The target is a NUDIX hydrolase from Burkholderiaceae.

Target sequence: MKERATVLCQRGDRILLVARPRARWVLPGGKPRRGETLRDAARRELTEETGIVCRAVRPLFQFAGGNKQHHVFVADIEASAIARPAQEIARCAWFDRQAIASIDCSRPTPFIVRRALKVLDDERYVMAYMEAMLLQAAA

Starting minibinder: MDEIRDEFFKELKPFFKELEELEKQIPGFSDKLSPFKDELKDFVKEYKEFLESDDEDDDEEELLRMMAKLAKLMDRIKAKVKEIKEENQ

All structures and binding changes described here are computational predictions, and none has been confirmed by measurement.

Problem: Is the F9Y/K48R/L51Q candidate predicted to retain, exceed or fall short of the starting design's binding?

Solution: It falls far short. In the starting binder, Phe9 rests against the target's Asp122, Glu123 and Val126, Lys48 forms a salt bridge with target Glu131, and Leu51 touches target Arg58. The candidate cannot be placed reliably on the target, so no single mutation can be blamed. The starting design remains the running best.

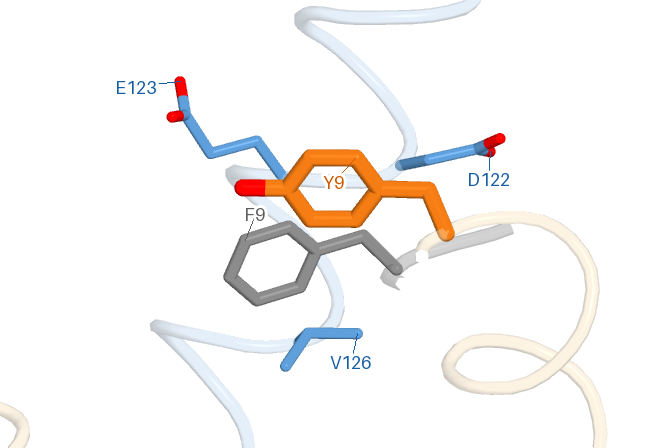
F9Y beside target Asp122, Glu123 and Val126, with the old side chain gray, the new one orange and target residues blue. Throughout, dashed lines are the polar contacts of just the one model drawn; a bond that most other predictions lack is treated as absent in the text.

Problem: In what direction, if any, would R5M/E20K move predicted binding?

Solution: Downward. Replacing binder Arg5 removes a positive charge near target Arg58, but also a hydrogen bond to the backbone of target Pro59. Binder Lys20 still lies against target Tyr129, yet lacks the glutamate's hydrogen bond to target Tyr125. The lost bonds may outweigh any relief from repulsion.

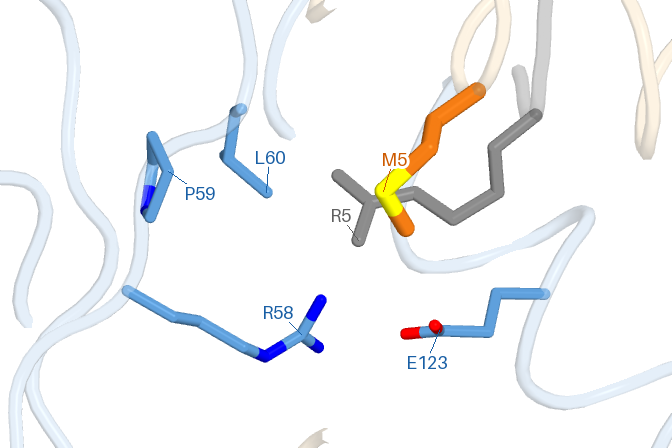
R5M near target Arg58, Pro59, Leu60 and Glu123.

Problem: Should D6Y/K13F be considered a predicted gain-of-binding candidate?

Solution: No, it is about neutral, and the running best stays. Binder Tyr6 keeps the contact with target Val119 and also reaches Arg115. Binder Phe13 sits against target Asp122 and Tyr125 as the lysine does, but cannot form its salt bridge to Asp122. Added packing may offset the lost charge pair.

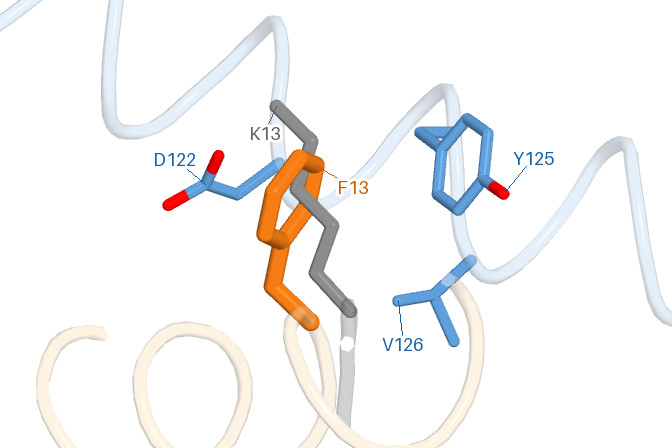
K13F beside target Asp122, Tyr125 and Val126.

Problem: Could you say whether F16Y/E23W is a favourable change for predicted binding?

Solution: No, it is strongly unfavourable. Binder Phe16 normally nestles among target Val126, Tyr129 and Met130, while binder Glu23 hydrogen-bonds to that same tyrosine. No dependable bound arrangement emerges for the candidate. A hydroxyl in a greasy site could be costly, as could a bulky ring replacing a hydrogen-bond acceptor.

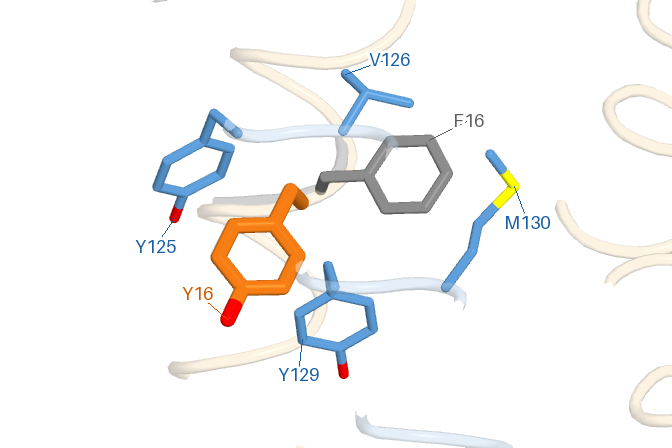
F16Y, laid onto the earlier design's pose, among target Tyr125, Val126, Tyr129 and Met130.

Problem: Does F9Y/L33A impair predicted binding?

Solution: Yes, severely, and the binder's placement becomes uncertain. In the running best, binder Leu33 only grazes target Met133, whereas binder Phe9 is well seated on the target helix carrying Val126. Both candidates containing F9Y fare badly, which suggests the extra hydroxyl is unwelcome, although neither tests it alone.

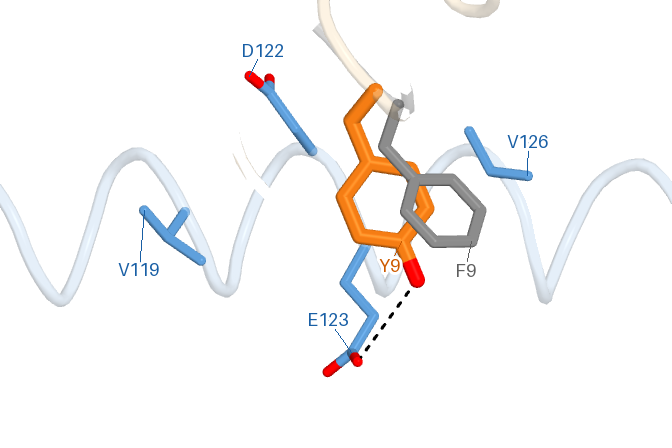
F9Y with target Val119, Asp122, Glu123 and Val126.

Problem: Determine whether L40H/D58N is expected to retain, exceed or fall short of the running best's binding.

Solution: It falls short. Binder Leu40 covers a hydrophobic patch of target Met130, Met133 and Leu134, and the more polar histidine reaches only the methionines. In a binder loop, Asn58 gives up the aspartate's salt bridge to target Arg39 and its contact with Pro59. Either mutation could explain the drop.

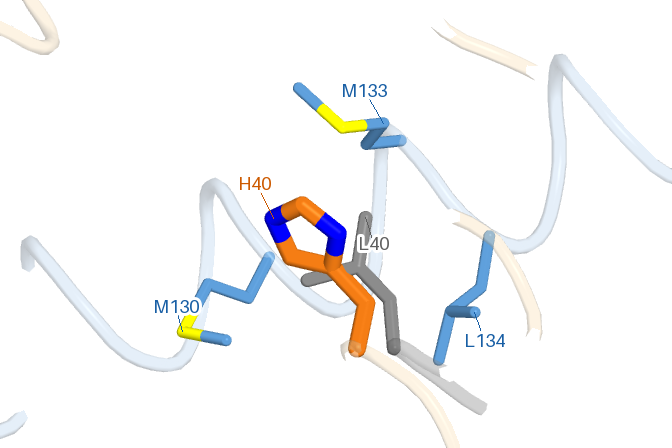
L40H facing target Met130, Met133 and Leu134.

Problem: Which way, if any, would L40Q/D54P move modelled binding?

Solution: Downward. Binder Gln40 also lets go of target Leu134, while binder Pro54 loses the aspartate's salt bridge to target Arg43 and its contact with Ala56. Binder Leu12 and Phe43 slip off the target too. Polar side chains seem a poor match for position 40, though both examples come with a lost loop salt bridge.

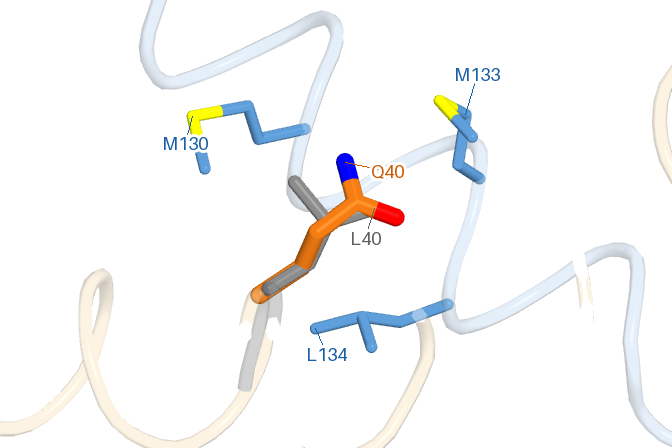
L40Q facing target Met130, Met133 and Leu134.

Problem: Does L12V/E23Y count as a gain in predicted binding?

Solution: No, it is a large loss, with no trustworthy complex to inspect. The mutations shorten binder Leu12, which touches target Val126, and replace binder Glu23, the hydrogen-bond partner of target Tyr129. An aromatic residue at position 23 again accompanies a collapse, making it a suspect without proving the case.

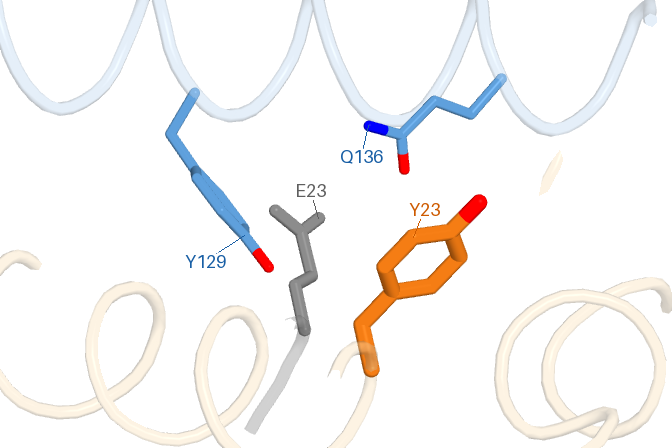
E23Y near target Tyr129 and Gln136.

Problem: Is K13E/K17I expected to be favourable for binding?

Solution: No, it is highly unfavourable. Both binder lysines lean on target Tyr125, and Lys13 pairs with target Asp122. The candidate has no reliable docked position, but a glutamate at 13 would plausibly turn that attraction into repulsion. The starting design is still the running best.

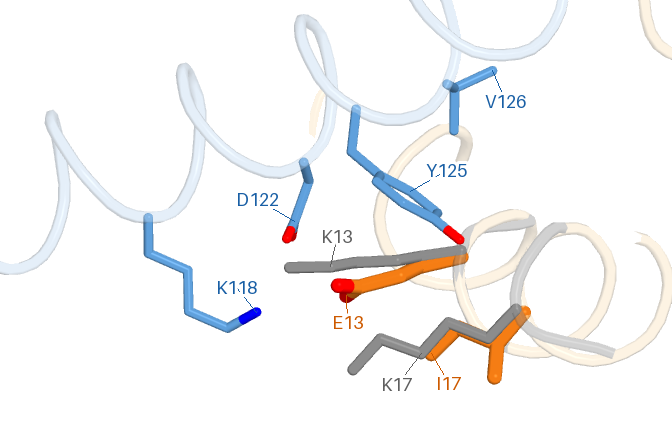
K13E/K17I with target Lys118, Asp122, Tyr125 and Val126.

Problem: Does K13R/K17E impair computed binding?

Solution: No, it improves it, and this candidate becomes the running best. Binder Arg13 preserves the salt bridge to target Asp122, and both new side chains still touch target Tyr125. These unchanged contacts don't explain the gain, though arginine's flat, charged end may suit a site that combines an acid with an aromatic ring.

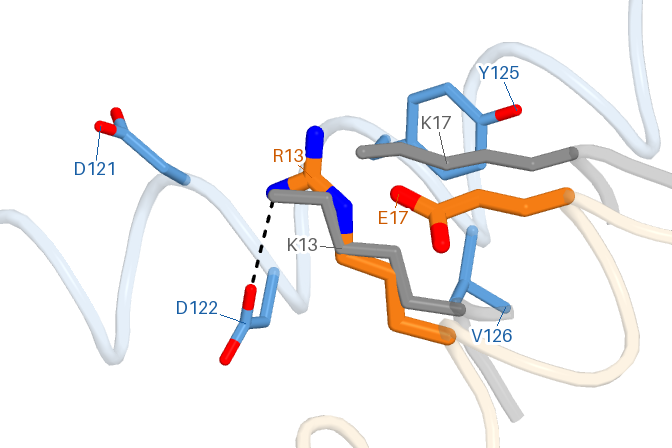
K13R/K17E with target Asp121, Asp122, Tyr125 and Val126.

Problem: Does D2L/L19V retain, exceed or fall short of the running best's predicted binding?

Solution: It roughly retains it and is not carried forward. Binder Asp2 only brushes target Gln62, whereas leucine settles against target Pro59 and Leu60. Binder Val19 still touches target Tyr129 but loses a backbone hydrogen bond to it. Target Arg115 swaps its salt bridge from binder Asp6 to Glu3, and the various gains and losses appear to cancel.

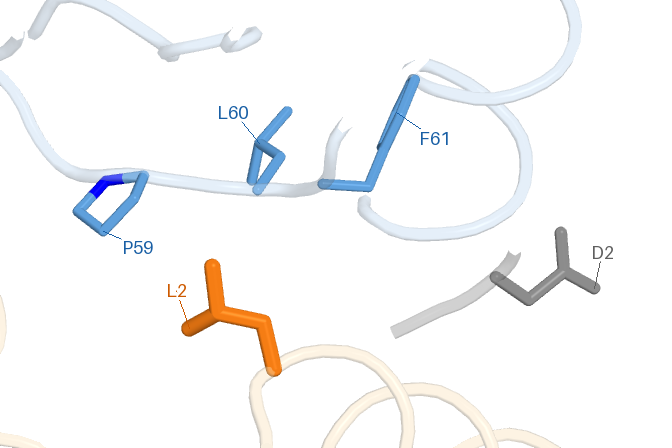
D2L beside target Pro59, Leu60 and Phe61, with the old binder laid onto the new pose.

Problem: In what direction, if any, would R13Y/D31N shift predicted binding?

Solution: Sharply downward. Binder Tyr13 stays against target Asp122 and Tyr125 without the salt bridge, while binder Asn31 loses only a faint contact with target Ala138. The missing charge is the likelier cause. Its cost may depend on context, however, since D6Y/K13F also drops this bridge and comes out even.

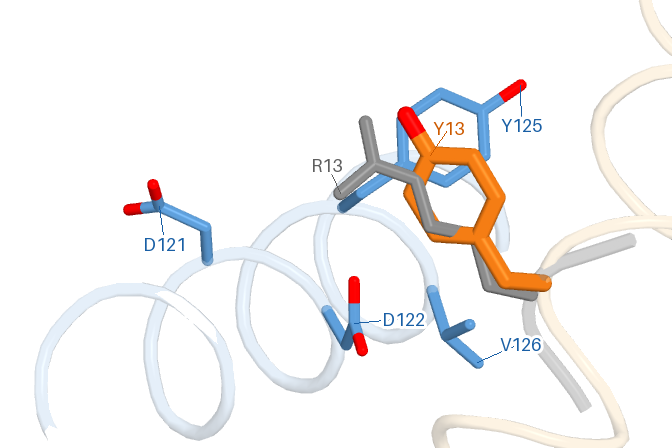
R13Y beside target Asp121, Asp122, Tyr125 and Val126.

Problem: Should D6E/L12A be expected to gain binding?

Solution: Yes, by a large margin, and both mutations join the running best. Binder Glu6 keeps the aspartate's salt bridge to target Arg115 and its contact with Val119, and now also lies along Arg115. Binder Glu3 gains a hydrogen bond to the backbone of target Gln62. Binder position 12 hardly reaches target Val126 before or after. The longer acid may fit better, but its effect cannot be separated from the alanine's.

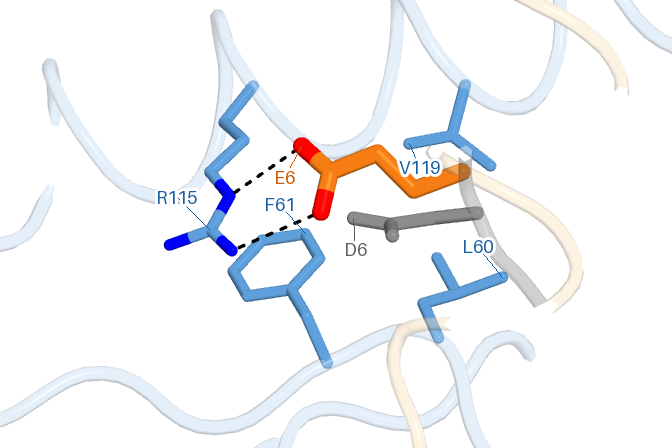
D6E among target Leu60, Phe61, Arg115 and Val119.

Problem: Could you say whether the predictions favour E20D/L40I/K41A for binding?

Solution: Yes, it is favourable, and all three mutations are carried forward. Binder Asp20 keeps the hydrogen bond to target Tyr125. Binder Ile40 reaches target Leu134, which Leu40 no longer touches in the preceding design, and binder Ala41 maintains the lysine's contact there. Meanwhile, binder Arg5 leaves target Arg58 and Pro59 to pair with target Glu123. Better hydrophobic fit and charge pairing may both contribute.

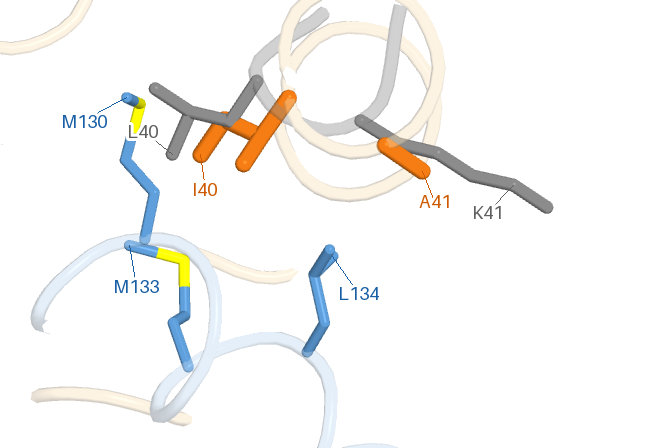
L40I/K41A facing target Met130, Met133 and Leu134.

Problem: Is E3R/L19E predicted to impair binding?

Solution: Yes, greatly. Binder Glu3 touches target Phe61 and hydrogen-bonds to the backbone of Gln62, whereas arginine loses both interactions and brings positive charge near target Arg115. Binder Glu19 still meets target Tyr129, but puts a charge where leucine offers a nonpolar surface. Either mismatch could be responsible.

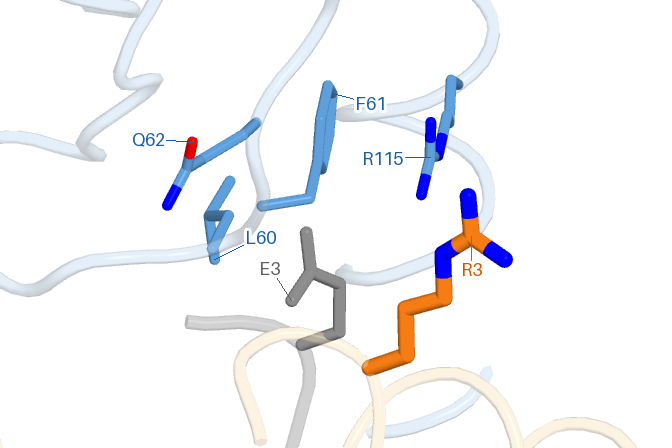
E3R near target Leu60, Phe61, Gln62 and Arg115.

Problem: Determine whether F9M/K10L retains, exceeds or falls short of the running best's modelled binding.

Solution: It falls short. Binder Met9 keeps contact with target Asp122 and Glu123 but misses Val126, and binder Leu10 loses the lysine's slight touch on Asp122. Binder Arg5 also drifts back toward target Arg58. A flexible methionine probably fills this site less well than a phenyl ring.

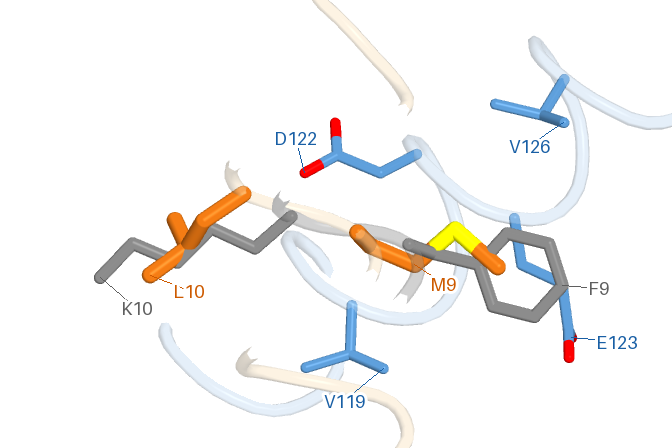
F9M/K10L with target Val119, Asp122, Glu123 and Val126.

The best design overall carries D6E/L12A/K13R/K17E/E20D/L40I/K41A. It is predicted to bind far better than the starting design, and its interface is modelled with confidence.

Final sequence: MDEIREEFFKEARPFFEELDELEKQIPGFSDKLSPFKDEIADFVKEYKEFLESDDEDDDEEELLRMMAKLAKLMDRIKAKVKEIKEENQ

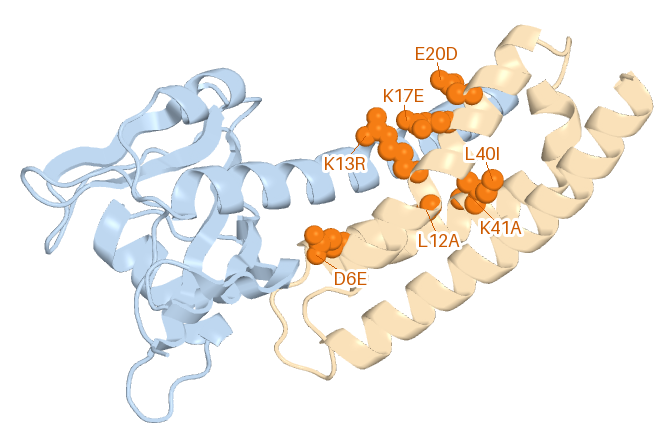
The whole final complex, with the target pale blue, the binder pale orange and side chains that differ from the start as orange spheres.

So what does this target want? The predictions favour a hydrophobic grip on the target helix that presents Val126, Met127, Met130, Met133 and Leu134. The binder supplies Phe9 and Phe16 from its first helix, and Ile40, Phe43, Val44 and Tyr47 from its second. Phenylalanine looks best at 9 and 16, and a branched nonpolar residue at 40, while alanine is enough at 12 and 41.

Around that core, the predictions favour matched polar partners: binder Glu6 with target Arg115, binder Arg13 with target Asp122, and an acid at binder position 20 with target Tyr125. Binder Glu3 bonds to the backbone of target Gln62, and binder Asp54 and Asp59 meet the target's Arg43, Arg39 and Arg58. Both the charge and the character of the contacts at 6, 13, 20 and 40 survive in the improved designs, with only size or shape adjusted.

The binder changes to avoid, as predicted, are tyrosine at 9 or 16, methionine at 9, aromatic rings at 23, polar residues at 40, charge reversals at 3, 13 or 20, and loss of the loop's salt bridges. Each was tested alongside other mutations, so the warnings that recur, at 9, 13, 23 and 40, deserve the most weight.